# An antibody Fv against a Ruegeria marina secretion domain

The starting design is an antibody Fv whose heavy-chain loops lie along an exposed strand and a neighbouring short helix of the target, while its light chain reaches a second helix and nearby loops. The target is a type I secretion C-terminal target domain (VC_A0849 subclass) from Ruegeria marina. However plausible they look, all structures and binding effects here are computed, not measured.

Target sequence: MYAGPGADVIVFSQGTDTALFFSTAFDQIDLSGVAEITDFADLSANHLADVGGNAVITDGLGNSLTISGVLSAALTADDFIF

Starting design: VH: EVQLQQSGTVLARPGASVKMSCEASGYTFKILQIHWVKQRPGQGLEWIGAILLNINLISYIQKFKGKAKLTAVTSTTSVYMELSSLTNEDSAVYYCTLIRSPDYTYYWGQGTLVTVSA VL: EIVLTQSPVTLSVTPGDSVSLSCRASRDVSDFLHWFQQTSHESPRLLIKYASERASGIPSRFSGSGSGTDFTLSINSVETEDFGMYFCQQVFGEVYTFGGGTKLEIK

In silico complex, binder last:
């Protein structure tokens, strides 16, 4: 998945996916379709980890999104749609 | 309370392999990232690698690529580390630790002592 | 891989002294640097996270400062239980690394 110039919304989907060139200033990750993740507190506590210099989101059902080059501490609630 | 239970002391000969375990329990969070750390007697800490159990995503520091192999069994929340081609330099205590990010809470196992001798 | 260099290797002090321990990173790690204490043959104890934030339950005599490449752990008025090993760890890179450690010992 590529985040281009301008504000992009990256939808969490099934499978093992990677978001490239994600900007915390301009882009968002859409988790509204993910029943397993209810809000940012739940995401941060239960569904987010840093692996290999990247933040990884998992729904706990085997699906994941790796945010390339972004560590979890750089993410805030504003980066997500619930 | 979160607990990491590691397997017992290993006595091994040079050239052999050893497989040690780390089992996590007492947690309520759904994502488990287990890291492994080596400490030789009287010496510092060396990070070996990590595994994210949910998706079996694994990383190693270069020194341990080909030396250490991390695997997981999701049904029991157990992680394993296998060390191959053992030498005296592999004699150490090996810790597993569950590291949560971004708040960086560390939960440590008690360590597994590996002794390699002829 | 990011190399962390700790200095001094050994620091000999009397209880009540105040000390500073240095950790230098080979590359900019922002504030993604943690400090650990190991005073027994048990697992390390987290003291400071994100360069300056005390971990839960850590006495206020421990403090951390720095960002980028140069980091300092300070201990105001060393107590007898503080003698042991201190390690920095970076969590910025693709792989984590530890510094070589500083031994704080009684003079």
């Amino acid at each position: 998945m590529y985040a281009g110039p301008g504000a992009d919304v990256i939808v969490f989907s099934q499978g093992t996916d990677t978001a490239l060139f994600f900007s915390t200033a301009f882009d968002q990750i859409d988790l509204s379709g993910v029943a397993e993740i209810t809000d940012f507190a739940d995401l941060s506590a239960n569904h987010l980890a840093d692996v290999g210099g990247n933040a990884v989101i998992t729904d706990g059902l085997g699906n994941s999104l790796t945010i390339s080059g972004v560590l979890s501490a750089a993410l805030t609630a504003d980066d997500f749609i619930f | 309370e979160v607990q990491l239970q590691q397997s017992g002391t290993v006595l091994a000969r040079p050239g052999a392999s050893v497989k040690m375990s780390c089992e996590a329990s007492g947690y309520t969070f759904k994502i488990l990232q287990i890291h492994w750390v080596k400490q030789r007697p009287g010496q510092g800490l060396e990070w070996i690698g990590a595994i994210l159990l949910n998706i079996n995503l694994i990383s190693y520091i270069q020194k341990f690529k080909g030396k250490a192999k991390l695997t997981a069994v999701t049904s029991t929340t157990s992680v394993y580390m296998e060390l191959s081609s053992l030498t005296n330099e592999d004699s150490a205590v090996y810790y597993c630790t569950l590291i949560r990010s971004p708040d960086y809470t560390y939960y440590w196992g008690q360590g597994t002592l590996v002794t390699v001798s002829a | 891989e990011i190399v962390l260099t700790q200095s001094p290797v050994t620091l000999s002090v009397t209880p009540g002294d105040s000390v500073s321990l240095s950790c230098r990173a080979s590359r900019d790690v922002s504030d993604f640097l943690h400090w650990f204490q190991q005073t027994s043959h048990e697992s390390p104890r987290l003291l400071i996270k994100y360069a300056s934030e005390r971990a839960s339950g850590i006495p206020s005599r421990f403090s951390g400062s720095g960002s980028g490449t140069d980091f300092t752990l300070s201990i105001n008025s060393v107590e007898t239980e503080d003698f042991g090993m201190y390690f920095c760890q970076q969590v910025f890179g693709e792989v984590y690394t530890f510094g070589g450690g500083t031994k704080l010992e009684i003079k």

Numbering runs sequentially along each chain, and antibody residues are marked heavy or light. Heavy Ile31 rests against target Asn46 to Ala49, heavy Gln33, Ser101 and Tyr104 hydrogen-bond to target Asp50, and light Phe32 meets target Leu71 and Ala73.

## Around the target's central strand

What happens with heavy Phe29Ser and Leu57Ile? The modelled interaction stays about the same. In CDR-H1, heavy Phe29 only grazes target Ala45 and Asn46, whereas serine hydrogen-bonds to the Asn46 backbone. In CDR-H2, heavy Ile57 keeps leucine's contact with target Val51 and adds Val56. Other contacts slip, and the starting sequence remains the working design.

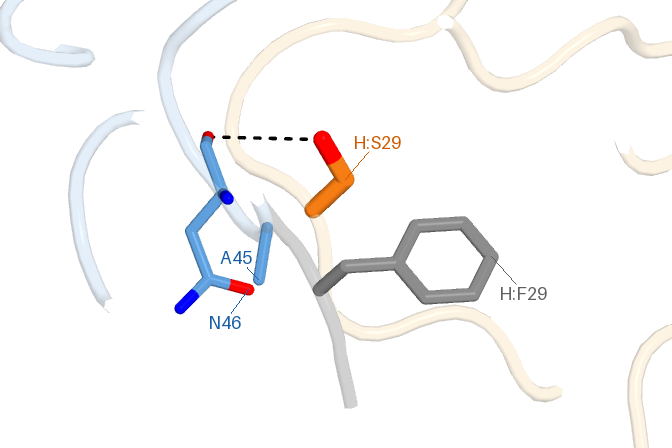
Heavy Phe29Ser beside target Ala45 and Asn46, with the old side chain gray, the new one orange and target residues blue. These views use one predicted model apiece and draw its polar contacts as dashes; a bond that most other predictions lack is treated as absent in the text.

How do heavy Leu57Pro and Tyr104Phe fare? Modelled binding again holds level, so neither is kept. Heavy Pro57 still touches target Val51. In CDR-H3, heavy Phe104 lacks the hydroxyl that bonded to target Asp50, but heavy Ser101 gains a bond to that residue and may compensate.

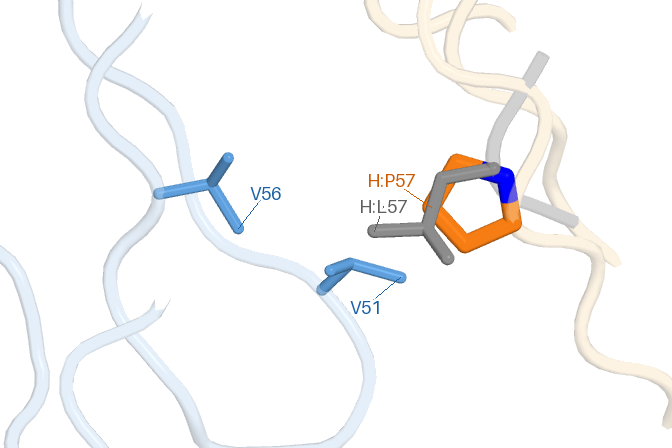
Heavy Leu57Pro with target Val51 and Val56.

What about heavy Gln33Leu with light Phe32Tyr? The modelled interaction gets much stronger, and both changes enter the working design. Heavy position 33 trades a hydrogen bond to the target's Asp50 backbone for nonpolar contact with Val51. Light Tyr32, in CDR-L1, meets target Leu71 and Ala73 as phenylalanine did. Covering an exposed valine with leucine is a plausible gain, but this step cannot divide the credit.

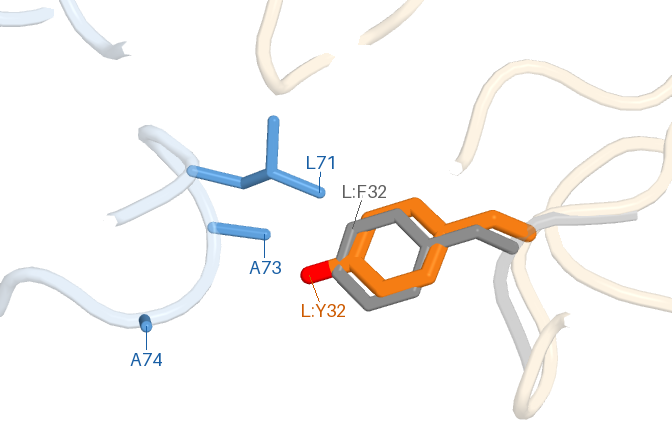
Light Phe32Tyr near target Leu71, Ala73 and Ala74.

Where do heavy Leu52Glu and Leu57Val lead? The modelled interaction is essentially unchanged, and the pair is set aside. Heavy Leu52 lies against target Val51 and Val56, a greasy patch that the charged glutamate leaves, while heavy Val57 still reaches Val51. New hydrogen bonds, from heavy Thr28 to target Asn46 and heavy Arg100 to the target's Ser44 backbone, may offset the loss.

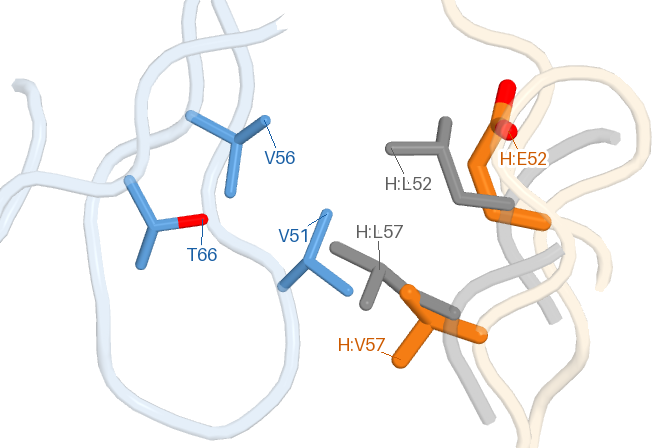
Heavy Leu52Glu and Leu57Val with target Val51, Val56 and Thr66.

Can leucine stand in for isoleucine, as in heavy Ile31Leu and Ile55Leu? The modelled interaction gets weaker, so both isoleucines stay. Heavy Leu31 keeps target His47 to Ala49 and Thr58 but loses Asn46, including a backbone hydrogen bond. Heavy Leu55 keeps target Ser64 but loses Thr58 and Gly62. Isoleucine branches closer to the backbone, a shape that may fit better at one or both sites.

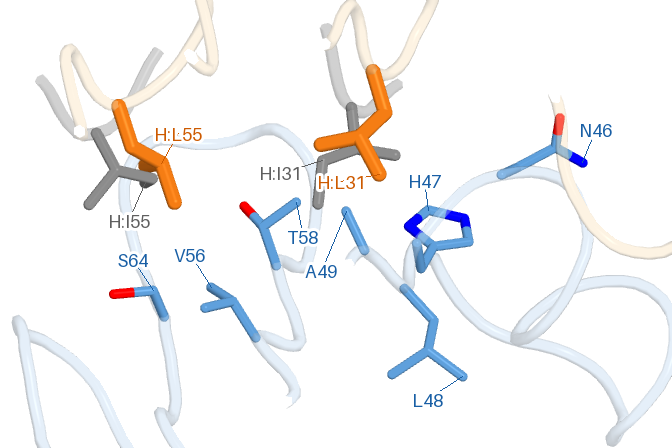
Heavy Ile31Leu and Ile55Leu with target Asn46 to Ala49, Val56, Thr58 and Ser64.

What follows from heavy Leu52Tyr and light Tyr96Pro? Predicted binding becomes far weaker, and both are discarded. Beforehand, heavy Leu52 covers target Val51 and Val56, and light Tyr96 in CDR-L3 just brushes target Asp50. Afterwards the Fv has no reliable placement, so there are no new contacts to read. Tyrosine might crowd the valines, or proline might distort its loop.

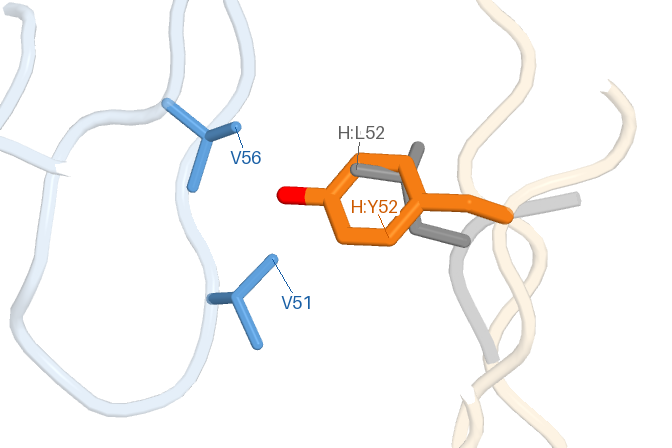
Heavy Leu52Tyr with target Val51 and Val56.

## CDR-H3 and the target's helices

What do heavy Asp103Phe and Thr105Asp do? They make the modelled interaction stronger, and both are carried forward. Neither original residue has a lasting contact with the target. Heavy Phe103 now lies against the helix at target Ser44 and Ala45, small residues that leave room for a ring, while heavy Asp105 makes no lasting contact either. Heavy Leu52 and Ser101 also reach target Ala49. The ring is the more visible explanation, though it is not tested alone.

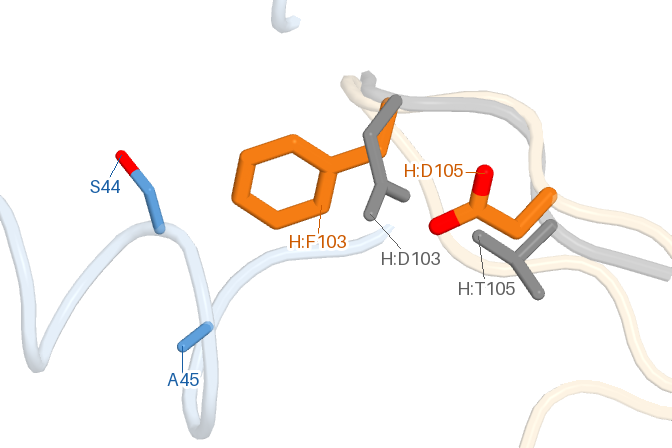
Heavy Asp103Phe and Thr105Asp with target Ser44 and Ala45.

Does a hydroxyl on that ring, through heavy Phe103Tyr, matter? Modelled binding hardly moves, and phenylalanine stays. Tyrosine covers the same target Ser44 and Ala45 and adds a hydrogen bond to the Ala45 backbone. That bond may only repay the cost of displacing water.

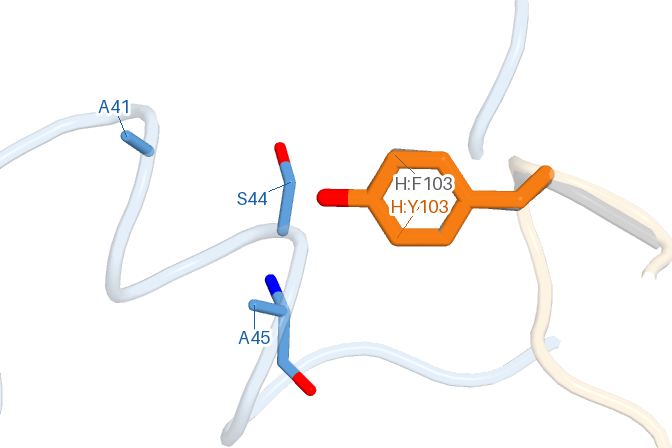
Heavy Phe103Tyr near target Ala41, Ser44 and Ala45.

What if a side chain is removed, as in heavy Tyr104Gly? The modelled interaction gets stronger, and glycine joins the working design. The hydrogen bond to target Asp50 disappears, and heavy Pro102 and light Tyr32 release target Ala73, but Pro102 gains target Ser44 and Leu48. The earlier step with phenylalanine here also lost the bond, without a net gain. Shedding the ring or freeing the backbone may therefore be what lets the loop settle.

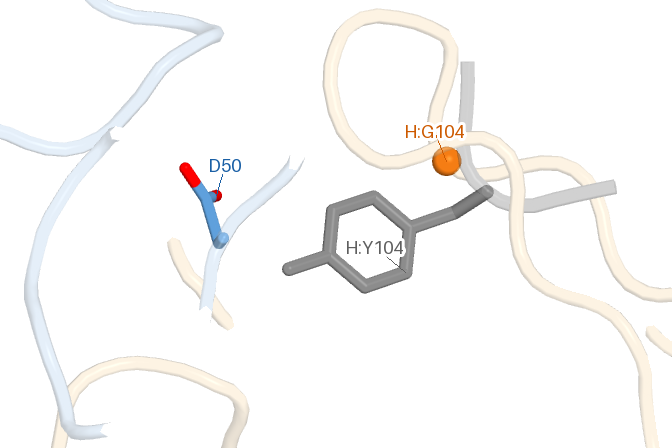
Heavy Tyr104Gly with target Asp50.

How does the loop take heavy Ser101Asn and Phe103Asn? Its modelled interaction weakens, and the working design stands. Heavy Asn101 reproduces serine's contacts with target Ala49 and Asp50, including the backbone hydrogen bond. Heavy Asn103 comes away from target Ser44 and Ala45, and heavy Pro102 swaps target Leu48 for Ala73. This fits a preference for a ring at 103, although Asn101 could share the cost.

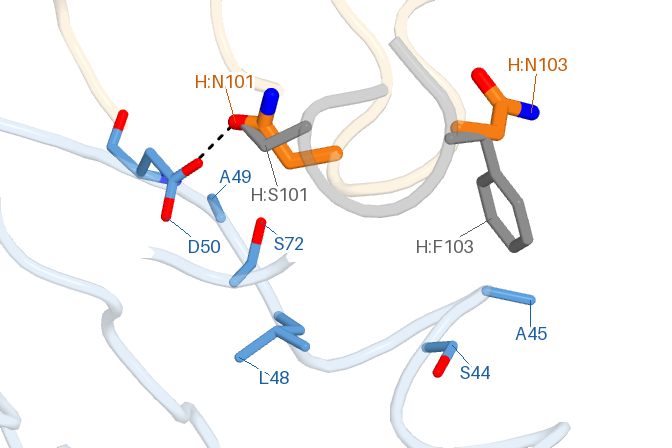
Heavy Ser101Asn and Phe103Asn with target Ser44, Ala45, Leu48 to Asp50 and Ser72.

## The heavy loops along the helix and strand

What comes of heavy Ile31Ser and Ser59Met? The modelled interaction is weaker, and neither is adopted. Heavy Ser31 forms hydrogen bonds to target Thr58 and the backbone of Asn46 to Leu48, but gives up isoleucine's contact with Ala49. Heavy position 59 only skims target Val51 and Gly52 with either residue. Polar bonds seem a poor substitute for isoleucine's fitted nonpolar surface, though methionine's part is unresolved.

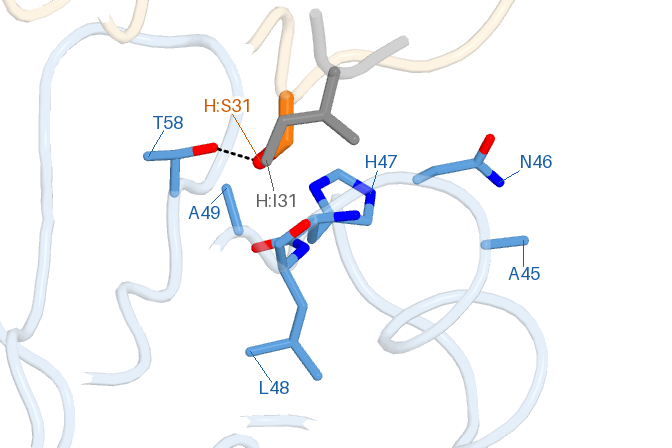
Heavy Ile31Ser with target Ala45 to Ala49 and Thr58.

What is the effect of heavy Arg100Trp? Predicted binding gets much weaker, so arginine remains. Tryptophan keeps a hydrogen bond to the target's Ala45 backbone and also presses against that residue, while heavy Leu52 loses target Ala49. These contacts do not explain so large a drop. Arginine's positive charge may suit this acidic target, or the rigid indole may strain the loop.

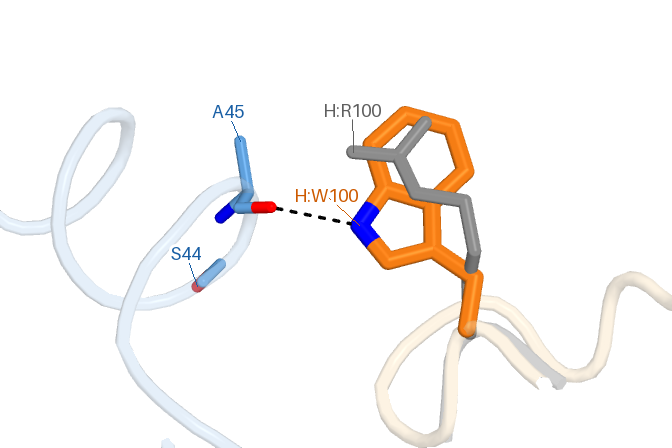
Heavy Arg100Trp beside target Ser44 and Ala45.

And heavy Lys30Phe? The modelled interaction becomes weaker, and lysine is retained. Heavy Lys30 lies against target Asn46 and hydrogen-bonds to it through its own backbone. Phenylalanine still makes a backbone bond there but leans on target His47 instead, and heavy Leu52 again loses target Ala49. Lost positive charge or a shift in seating could be responsible.

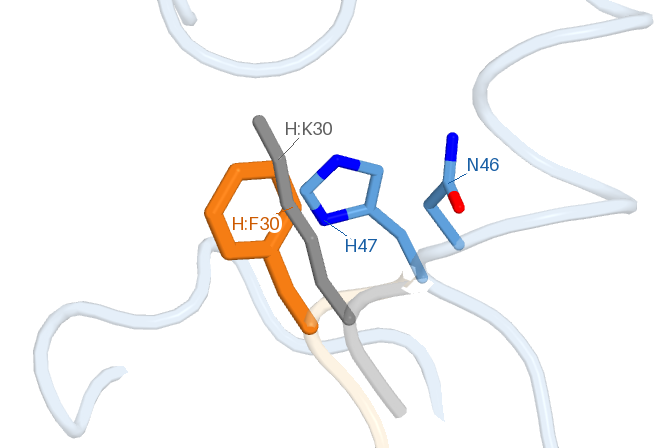
Heavy Lys30Phe with target Asn46 and His47.

What does heavy Pro102Tyr bring? Modelled binding is much as before, and proline stays. Tyrosine keeps proline's contacts with target Ser44, Leu48 and Ser72, adds Phe40 and Ala73, and bonds to Ser72 through its own backbone. However, heavy Arg100 loses its bond to the target's Ala45 backbone. That loss, or the loss of proline's rigidity, may cancel the wider contact.

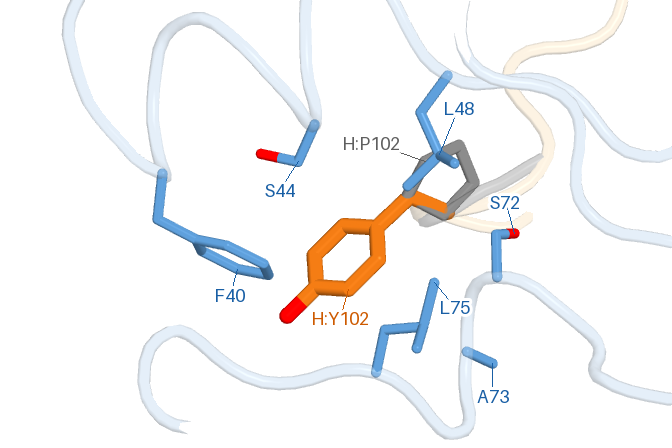
Heavy Pro102Tyr among target Phe40, Ser44, Leu48, Ser72, Ala73 and Leu75.

How do heavy Leu33Pro and Ile55Lys turn out? The modelled interaction gets far weaker, and both are dropped. In the working design, heavy Leu33 now touches target Ala49 and heavy Ile55 touches target Thr58. With the changes, no dependable arrangement of the complex emerges. Proline removes a backbone hydrogen-bond donor and lysine puts charge in place of a nonpolar contact, so either could be responsible.

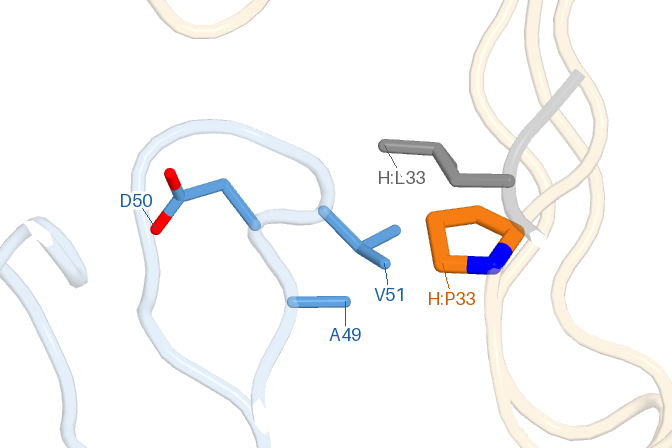
Heavy Leu33Pro near target Ala49, Asp50 and Val51.

## What the target asks of a binder

The best design carries heavy Gln33Leu, Asp103Phe, Tyr104Gly and Thr105Asp, plus light Phe32Tyr. Its modelled interaction is far stronger than at the start, and its interface is predicted with confidence.

Final design: VH: EVQLQQSGTVLARPGASVKMSCEASGYTFKILLIHWVKQRPGQGLEWIGAILLNINLISYIQKFKGKAKLTAVTSTTSVYMELSSLTNEDSAVYYCTLIRSPFGDYYWGQGTLVTVSA VL: EIVLTQSPVTLSVTPGDSVSLSCRASRDVSDYLHWFQQTSHESPRLLIKYASERASGIPSRFSGSGSGTDFTLSINSVETEDFGMYFCQQVFGEVYTFGGGTKLEIK

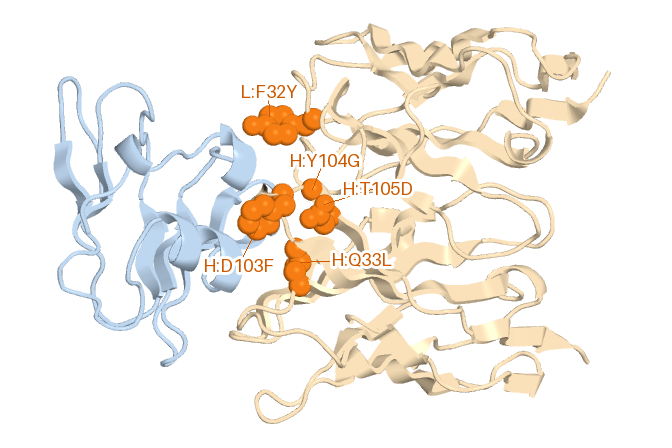
The whole final complex, with the target pale blue, the binder pale orange and side chains that differ from the start as orange spheres.

The predictions favor nonpolar cover over the target's strands, from Leu48 to Val51 and at Val56 and Thr58. Heavy Ile31, Leu33, Leu52, Ile55 and Leu57 supply it, with position 57 appearing tolerant of other nonpolar residues. At the target's Ser44 to Asn46 helix, they favor phenylalanine or tyrosine at heavy 103, along with heavy Lys30 and Arg100. Heavy Ser101 bonds to the target's Asp50 backbone, proline or tyrosine serves at heavy 102, and glycine is preferred at heavy 104. Light Tyr32, Tyr50 and Glu94 line the edge at target Leu71, Ala73 and Gly52, respectively.

The predictions argue against aromatic replacements for heavy Lys30 and Arg100. Because the evidence comes from paired changes, they argue less firmly against replacing heavy Ile31 or Ile55, making heavy 103 small and polar, or placing proline at heavy 33 or light 96. Extra hydrogen bonds or a wider footprint do not by themselves bring stronger predicted binding.